Substitutions in a minibinder against a DUF3224 domain-containing protein

A proline in a short helical turn stands out among the strands and loops of the site on the target, a DUF3224 domain-containing protein from Sphaerotilaceae. The binder is a 65-residue miniprotein with three helices. All structures and binding effects described here are computed predictions, and none has been measured.

Target sequence: MSQAPHAGTAAPQRCSGAFKVSIQAPQMMPSPDGGPPQARRSLEKQYEGGLQGRSLGEMLAAGHPQQGEAAYVALESFQGTLQGRAGGFALAHLGLMHAGRQDLRIALVPGSGTGALQGITGELTLRIEGGVHHYELVYTLPAAVDATPH

Starting binder sequence: MKKNEENQKKFQKLFRKYFKKLMKKKKKNGGDVSDEELAELYWEAFFEMMESPDFEEYMEEIKRQ

A model of the two together, with the target as the first chain:
Amino acid sequence: MSQAPHAGTAAPQRCSGAFKVSIQAPQMMPSPDGGPPQARRSLEKQYEGGLQGRSLGEMLAAGHPQQGEAAYVALESFQGTLQGRAGGFALAHLGLMHAGRQDLRIALVPGSGTGALQGITGELTLRIEGGVHHYELVYTLPAAVDATPH
Amino acid sequence: MKKNEENQKKFQKLFRKYFKKLMKKKKKNGGDVSDEELAELYWEAFFEMMESPDFEEYMEEIKRQ
């Protein structure tokens, strides 16, 4: 059966797994008089499953958390393997909360891929089930990058 | 808007659960809680709640409404 791709793009791939996170107590950050409070914290994750490895990152948050009116951003740098491919990438988080409703997006930072993961793009979602942090990564590696040994 | 107010009340109830737990722990370890420490506890409760199974269930509930 013919498999020649018309557009020359790789199909999206999926992987899943779990991670453990080391939670640091938040530190208050300065804010101008009359401005909403803000805080920061460091994070470290140990990924298992389709991703295997470690990430380090920082989170900033601002707003009125007791009211469900807040936002947070984070960057984390991952190093390890993705389904056996060695390399790294960065993730960017944007969480917006209004009236207690959260809208969270976690994206692979374009151009951040290293090693066998050069050119990776995608998004990650999170769920907590049974006290365990689960993720699903939907990602694409460019077909030319996949076809060329590094 | 009425659903936003109801969901915000549910959020605040869940937040208070985590905040009260942290406040009790803080008072057991001694002393009064300053305004600065209170602000830190608000953020700590927020993050602890956000990473909990309780919050995941809360989000699923509001999605079903």

In the starting model, the binder's Phe15, Trp43 and Phe46 gather around that proline, Pro65. Helix 1 of the binder lies beside the target's Gln66, Gln67 and Ala99, helix 2 crosses the strands, and helix 3 reaches Gly100, Arg101, Gln102 and Ile128. Each design is compared with the best so far, called the working design, which begins as this sequence.

Design 1, Gln8Asn + Met50Tyr + Glu51Met, is expected to hurt binding greatly. The shorter Asn8 loses a hydrogen bond to the target's Gln67 backbone. In helix 2, Tyr50 gains a hydrogen bond to target Gln102 but leaves Tyr72 and Met97, while Met51 trades a salt bridge with target Arg41 and contact with Ile23 for His133. Any of these losses could contribute.

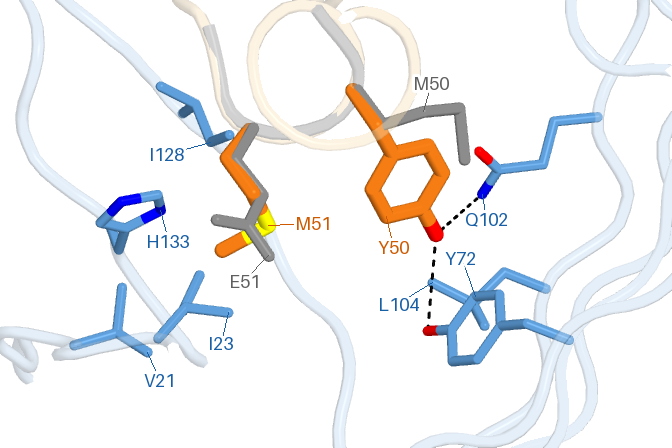
Met50Tyr + Glu51Met near target Ile23, Tyr72, Gln102 and His133, with old side chains gray, new ones orange and target residues blue. Dashes in these pictures mark polar contacts in a single prediction; a bond that most other predictions lack is treated as absent in the text.

Phe11Lys + Phe15His + Glu51Asp, in design 2, is expected to hurt severely. The binder cannot be placed reliably, so its new contacts are unknown. The two helix 1 phenylalanines normally cover the target from Pro65 to Gly68, along with Met97 and Gly100. More polar side chains may cover this surface poorly, although the shortened acid at position 51 could also matter.

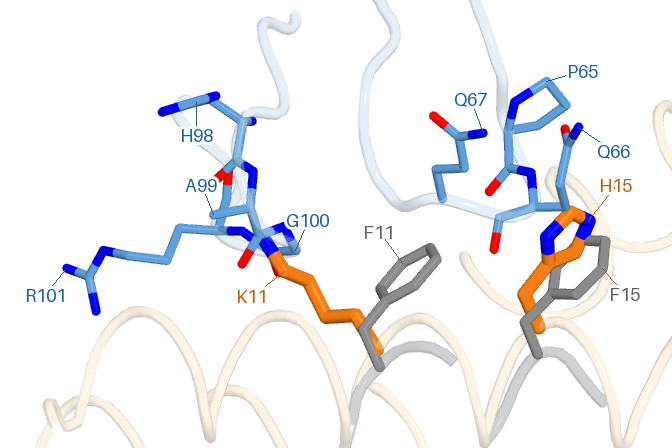
Phe11Lys + Phe15His laid onto the earlier design's pose, beside target Pro65, Gln66, Gln67 and Gly100.

Design 3 makes the single substitution Tyr42Arg, which is expected to help. Old and new side chains both rest against target Gln66 from helix 2, and the binder's Glu51 loses its contact with target Ile23. A flexible, charged arginine may suit a polar glutamine neighbor, but the contacts do not explain the gain. This becomes the working design.

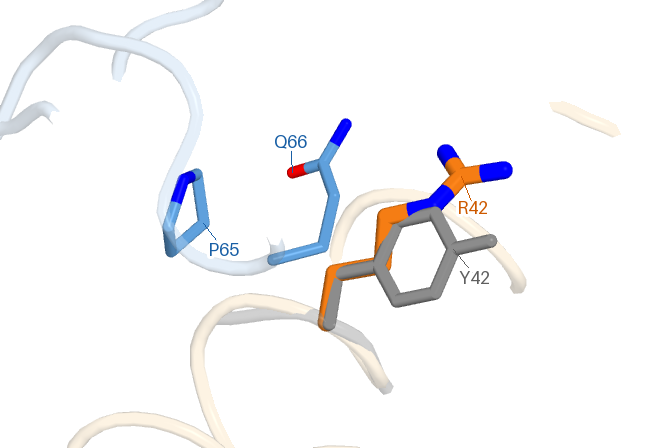
Tyr42Arg beside target Pro65 and Gln66.

In design 4, Glu36Leu + Ala39Ile + Met50Phe + Phe55Met is expected to hurt markedly. Binder positions 36 and 39 meet target Met28 much as before. Phe50 exchanges target Tyr72 for Gln102, Met55 gives up target Met97, and the binder's Phe47 comes off Ala61. As in design 1, a ring at position 50 loses Tyr72, which suggests a poor fit, though neither design isolates it.

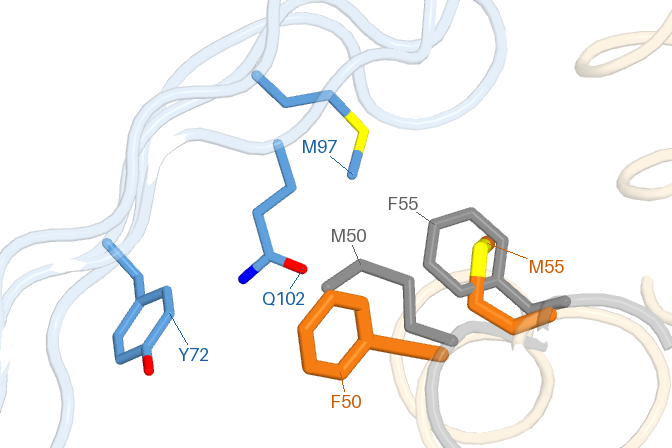
Met50Phe + Phe55Met with target Tyr72, Met97 and Gln102.

Design 5, Ser52Thr, is expected to make little difference. The added methyl group, in the loop between helices 2 and 3, only grazes target Ile128, and the binder's Met50 loses contact with target Met97. The working design keeps serine.

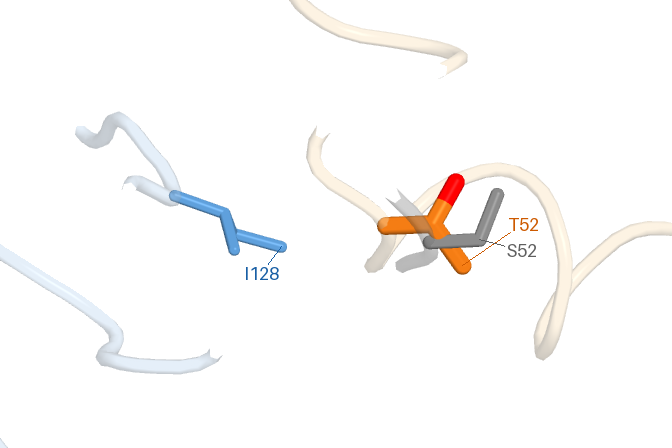
Ser52Thr next to target Ile128.

Design 6 combines Gln12Met + Glu40Asn + Phe47Val and is expected to hurt greatly. No dependable arrangement of the complex emerges. In the working design, Gln12 skims target Gln66 and Gln67, Glu40 meets Met28, and Phe47 spreads over the target's Arg41, Met59, Ala61 and Tyr72. Valine is probably too short to span that strand surface, but its effect cannot be separated from the others.

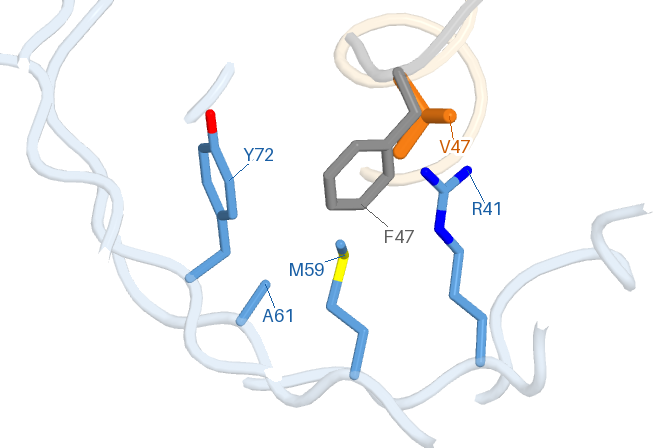
Phe47Val superimposed on the earlier design's pose, with target Arg41, Met59, Ala61 and Tyr72.

Essentially no change is expected from design 7, Glu51Tyr + Glu56Asp + Tyr58Trp + Lys63Arg. Tyr51 gives up the salt bridge to target Arg41 and lies against Val21, Ile23 and His133, possibly an even trade. In helix 3, Asp56 still meets target Ile128, Trp58 preserves the hydrogen bond to the target's Gly100 backbone, and Arg63 makes no lasting contact. None is carried forward.

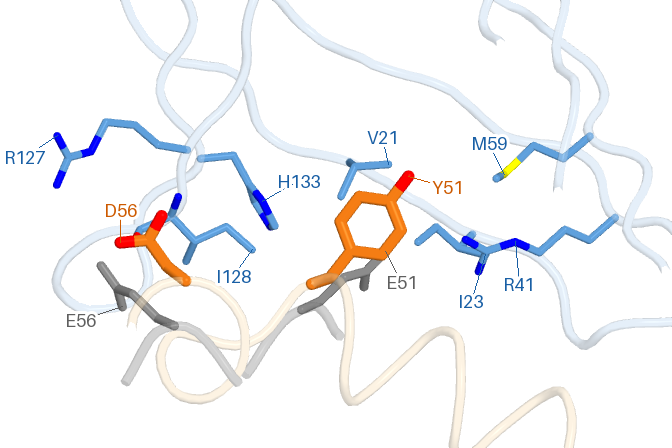
Glu51Tyr + Glu56Asp among target Val21, Ile23, Arg41, Ile128 and His133.

Phe46Lys, alone in design 8, is expected to hurt. Lysine still reaches target Pro65 and Met97 from helix 2 but loses Ala70. Its binder neighbors also loosen: Phe47 leaves target Ala61, Met50 leaves Tyr72, and Glu51 loses its salt bridge to Arg41. This nonpolar patch probably accommodates a broad ring better than a slender, charged chain, and Phe46 stays.

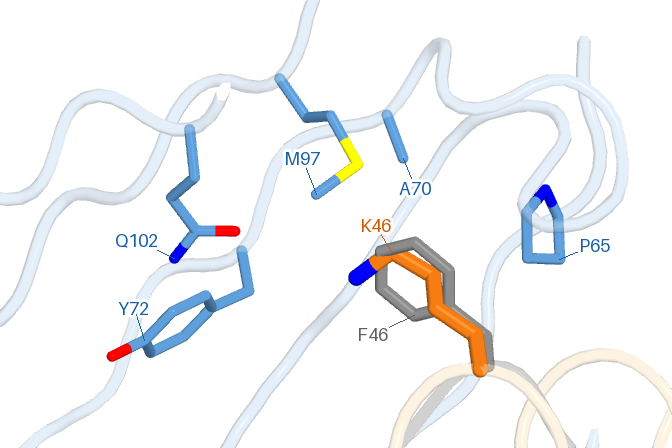
Phe46Lys facing target Pro65, Ala70, Tyr72 and Met97.

Design 9 introduces Gln8Arg + Ala39Glu + Glu40Leu + Trp43Met, a set that is expected to help. Arg8 keeps the hydrogen bond to the target's Gln67 backbone and turns a hydrogen bond with Glu69 into a salt bridge. Along helix 2, Glu39 adds target Pro37, and Leu40 extends from target Met28 to Pro26 and Gln27, a largely nonpolar stretch that plausibly suits leucine. Met43 retains target Ala39, Ala61, Ala62 and Pro65, giving up the tryptophan's other contacts for Pro37 and Gln38. The binder's Phe46 and Phe47 also gain target Ala61 and Pro26, respectively. The credit belongs to the group, and all four substitutions enter the working design.

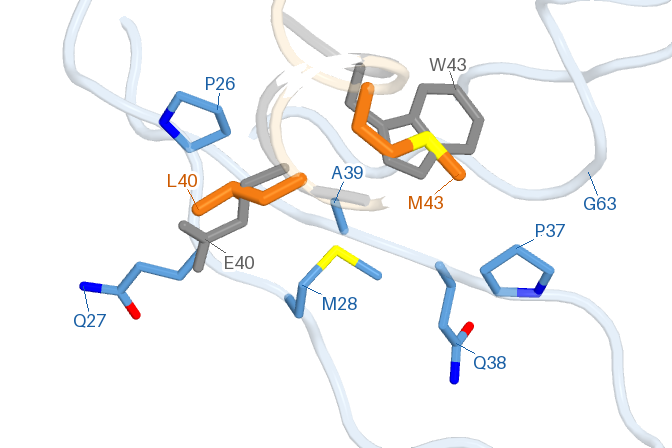
Trp43Met + Glu40Leu near target Pro26, Gln27, Met28, Pro37 and Gln38.

Design 10, Glu39Leu + Phe46Leu + Glu56Tyr + Met59Asp, is expected to hurt. Leu46 holds target Pro65 but loses Ala61, Ala70 and Met97, and Leu39 loses target Pro37. Asp59 only brushes target Gln102, whereas methionine lies along both Arg101 and Gln102. Tyr56 adds target Leu126 and His133, apparently too little to offset the thinner packing elsewhere.

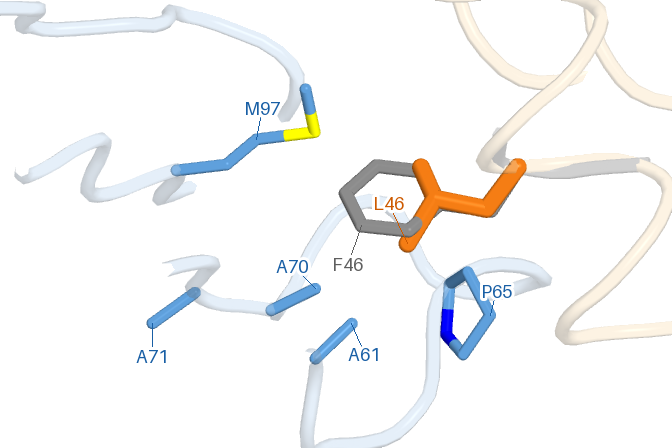
Phe46Leu with target Ala61, Pro65, Ala70 and Met97.

In design 11, Phe15Ile + Phe46Leu + Ser52Arg is expected to hurt severely. The modelled placement is too uncertain to assign new contacts. Both replaced phenylalanines normally press on target Pro65, so shrinking them together may undermine the cluster around it. A contribution from the bulky arginine, where serine sits lightly against target Ile128, cannot be excluded.

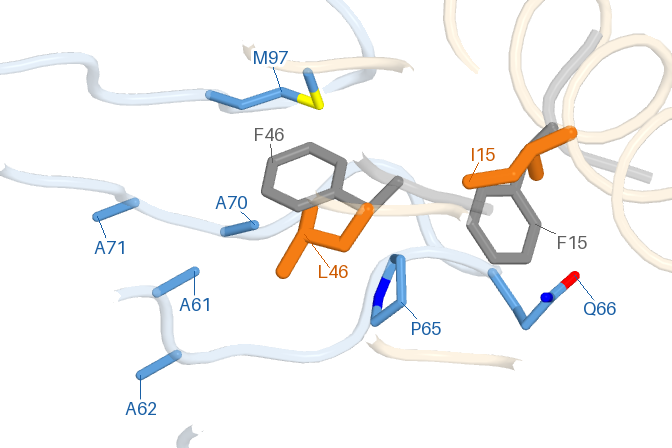
Phe46Leu + Phe15Ile around target Ala61, Pro65, Gln66 and Met97.

Lys3Leu + Phe11Tyr + Met50Leu, in design 12, is expected to help. Tyr11 keeps the ring's contacts with target Gly68, Met97 and Gly100, and now both touches Pro65 and hydrogen-bonds to its backbone. Leu50 preserves contact with target Tyr72, and Leu3 remains outside the interface. The binder's Phe47 gains target Leu60, while its Gln12 loses a hydrogen bond to the Gln66 backbone. The tyrosine hydroxyl is a plausible source of the gain but is not tested alone. The working design takes all three substitutions.

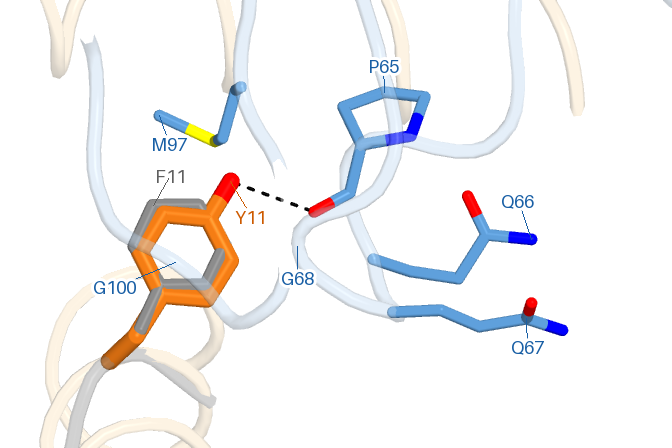
Phe11Tyr beside target Pro65, Gly68, Met97 and Gly100.

Design 13 carries Asn7Met + Glu51Asp + Glu56Lys and is expected to hurt. Asp51 maintains the salt bridge with target Arg41, and Met7 loses a marginal contact with target Ala99. Lys56 moves from target Arg127 and Ile128 to Leu126, perhaps repelled by the arginine's like charge. The binder's Met59 also separates from target Arg101.

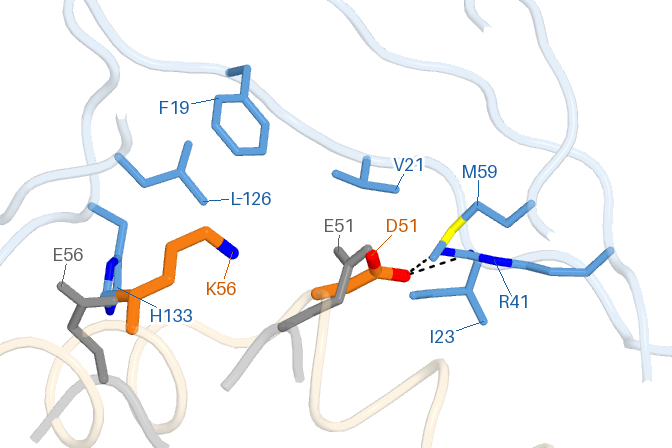
Glu51Asp + Glu56Lys near target Arg41, Leu126 and His133.

The substitutions of design 14, Gln12Tyr + Phe15Met + Met59Ser, are expected to hurt. Tyr12 settles against target Gln67, but Met15 loses Pro65, and the small Ser59 no longer reaches target Arg101 or Gln102. The binder's Arg8 also loses its hydrogen bond to the Gln67 backbone. Scattered new contacts elsewhere do not appear to compensate.

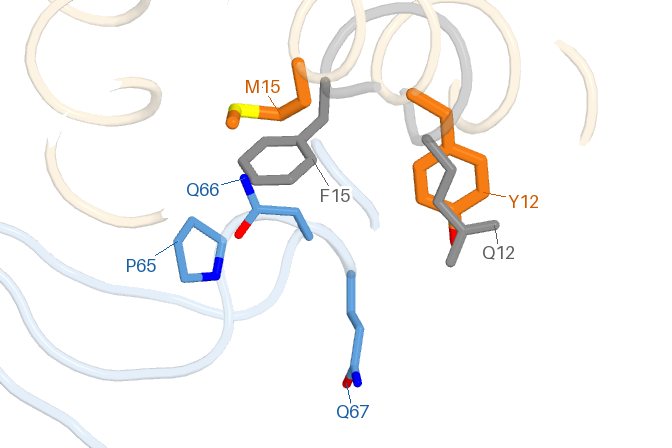
Phe15Met + Gln12Tyr alongside target Pro65, Gln66 and Gln67.

Design 15, Tyr11Ile + Glu39Phe + Arg42Leu, is expected to hurt. Lacking both ring and hydroxyl, Ile11 keeps only target Gly100 and loses the hydrogen bond to Pro65. Phe39 adds the target's Gln38 and Ala39, but the binder's Met43 and Phe47 shed contacts nearby. Leu42 still meets target Gln66, yet removes the arginine favored in design 3, so the cost may be shared.

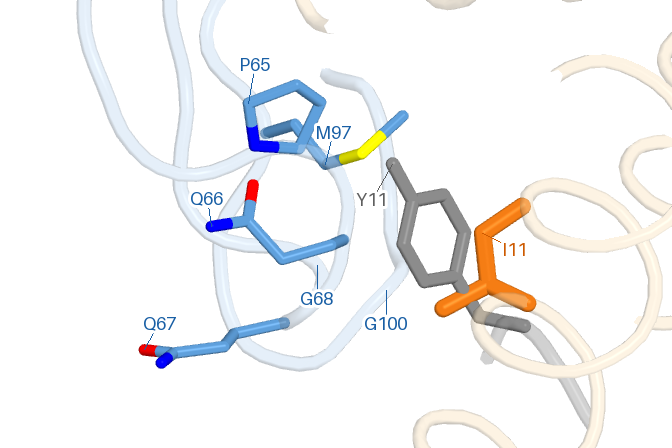
Tyr11Ile with target Pro65, Gly68, Met97 and Gly100.

With Gln12Glu + Glu56Gln + Tyr58His, design 16 is expected to leave binding about the same. Glu12 stays at the fringe of the interface. Gln56 retains target Arg127 and Ile128 and adds a hydrogen bond to the latter's backbone. His58 loses packing against target Gly100 but, like tryptophan earlier, preserves the hydrogen bond. The working design is unchanged.

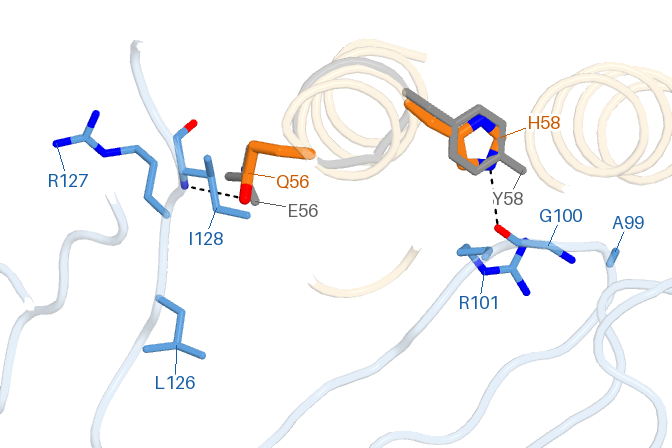
Glu56Gln + Tyr58His near target Gly100, Arg127 and Ile128.

In design 17, Glu51Leu + Tyr58Ser + Met59Arg is expected to hurt. Leu51 exchanges the Arg41 salt bridge for the target's Val21, Ile23 and Met59, and its backbone hydrogen-bonds to His133. Ser58 loses the hydrogen bond to target Gly100, and Arg59 trades target Arg101 for Leu104. Because design 7 tolerates a similar exchange at position 51, the helix 3 substitutions are the likelier cause.

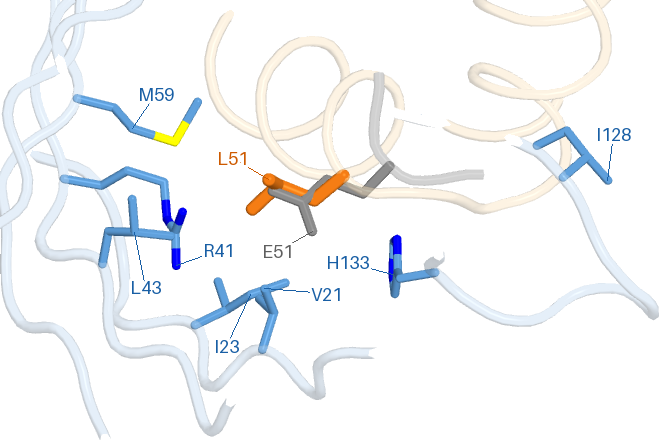
Glu51Leu among target Val21, Ile23, Arg41, Met59 and His133.

Design 12 is the best overall, with a confidently modelled interface and far better predicted binding than the start. It accumulates Lys3Leu + Gln8Arg + Phe11Tyr + Ala39Glu + Glu40Leu + Tyr42Arg + Trp43Met + Met50Leu.

Final binder sequence: MKLNEENRKKYQKLFRKYFKKLMKKKKKNGGDVSDEELELLRMEAFFEMLESPDFEEYMEEIKRQ

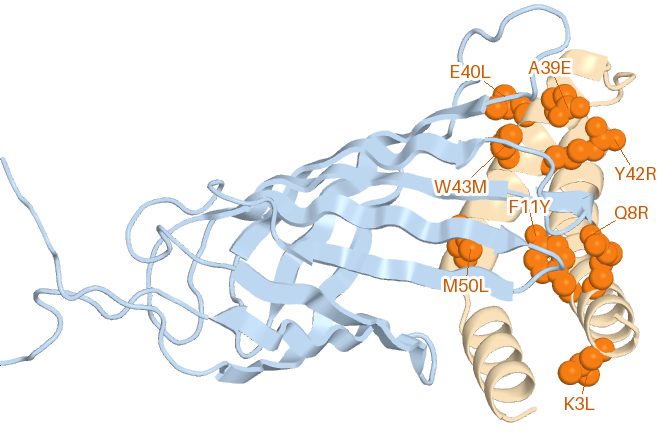
The whole final complex, with the target pale blue, the binder pale orange and side chains that differ from the start as orange spheres.

Against this target, the predictions favor an aromatic center: binder Tyr11, Phe15 and Phe46 around target Pro65, and Phe47 across the adjoining strands. Around it they favor nonpolar side chains, with Leu40 on the target's Pro26 to Met28 loop, Met43 on Ala61 and Pro65, and leucine or methionine at position 50 against Tyr72. The preferred polar contacts come from Arg8, which engages target Gln67 and Glu69, from Arg42 beside Gln66, and from the Tyr11 hydroxyl. In helix 3, the models favor a hydrogen-bonding ring at position 58 for the target's Gly100 backbone, and methionine at 59 along Arg101 and Gln102.

Binder positions 51 and 56 allow some variety, and the salt bridge to target Arg41 appears replaceable, but extra contacts there bring no predicted gain in the combinations tried. The predictions disfavor smaller or charged replacements for the central rings, an aromatic residue at 50, lysine at 56, serine at 58 and loss of the binder's Met59. Of these preferences, only arginine over tyrosine at 42 and phenylalanine over lysine at 46 rest on single substitutions, and the rest are inferred from combined changes.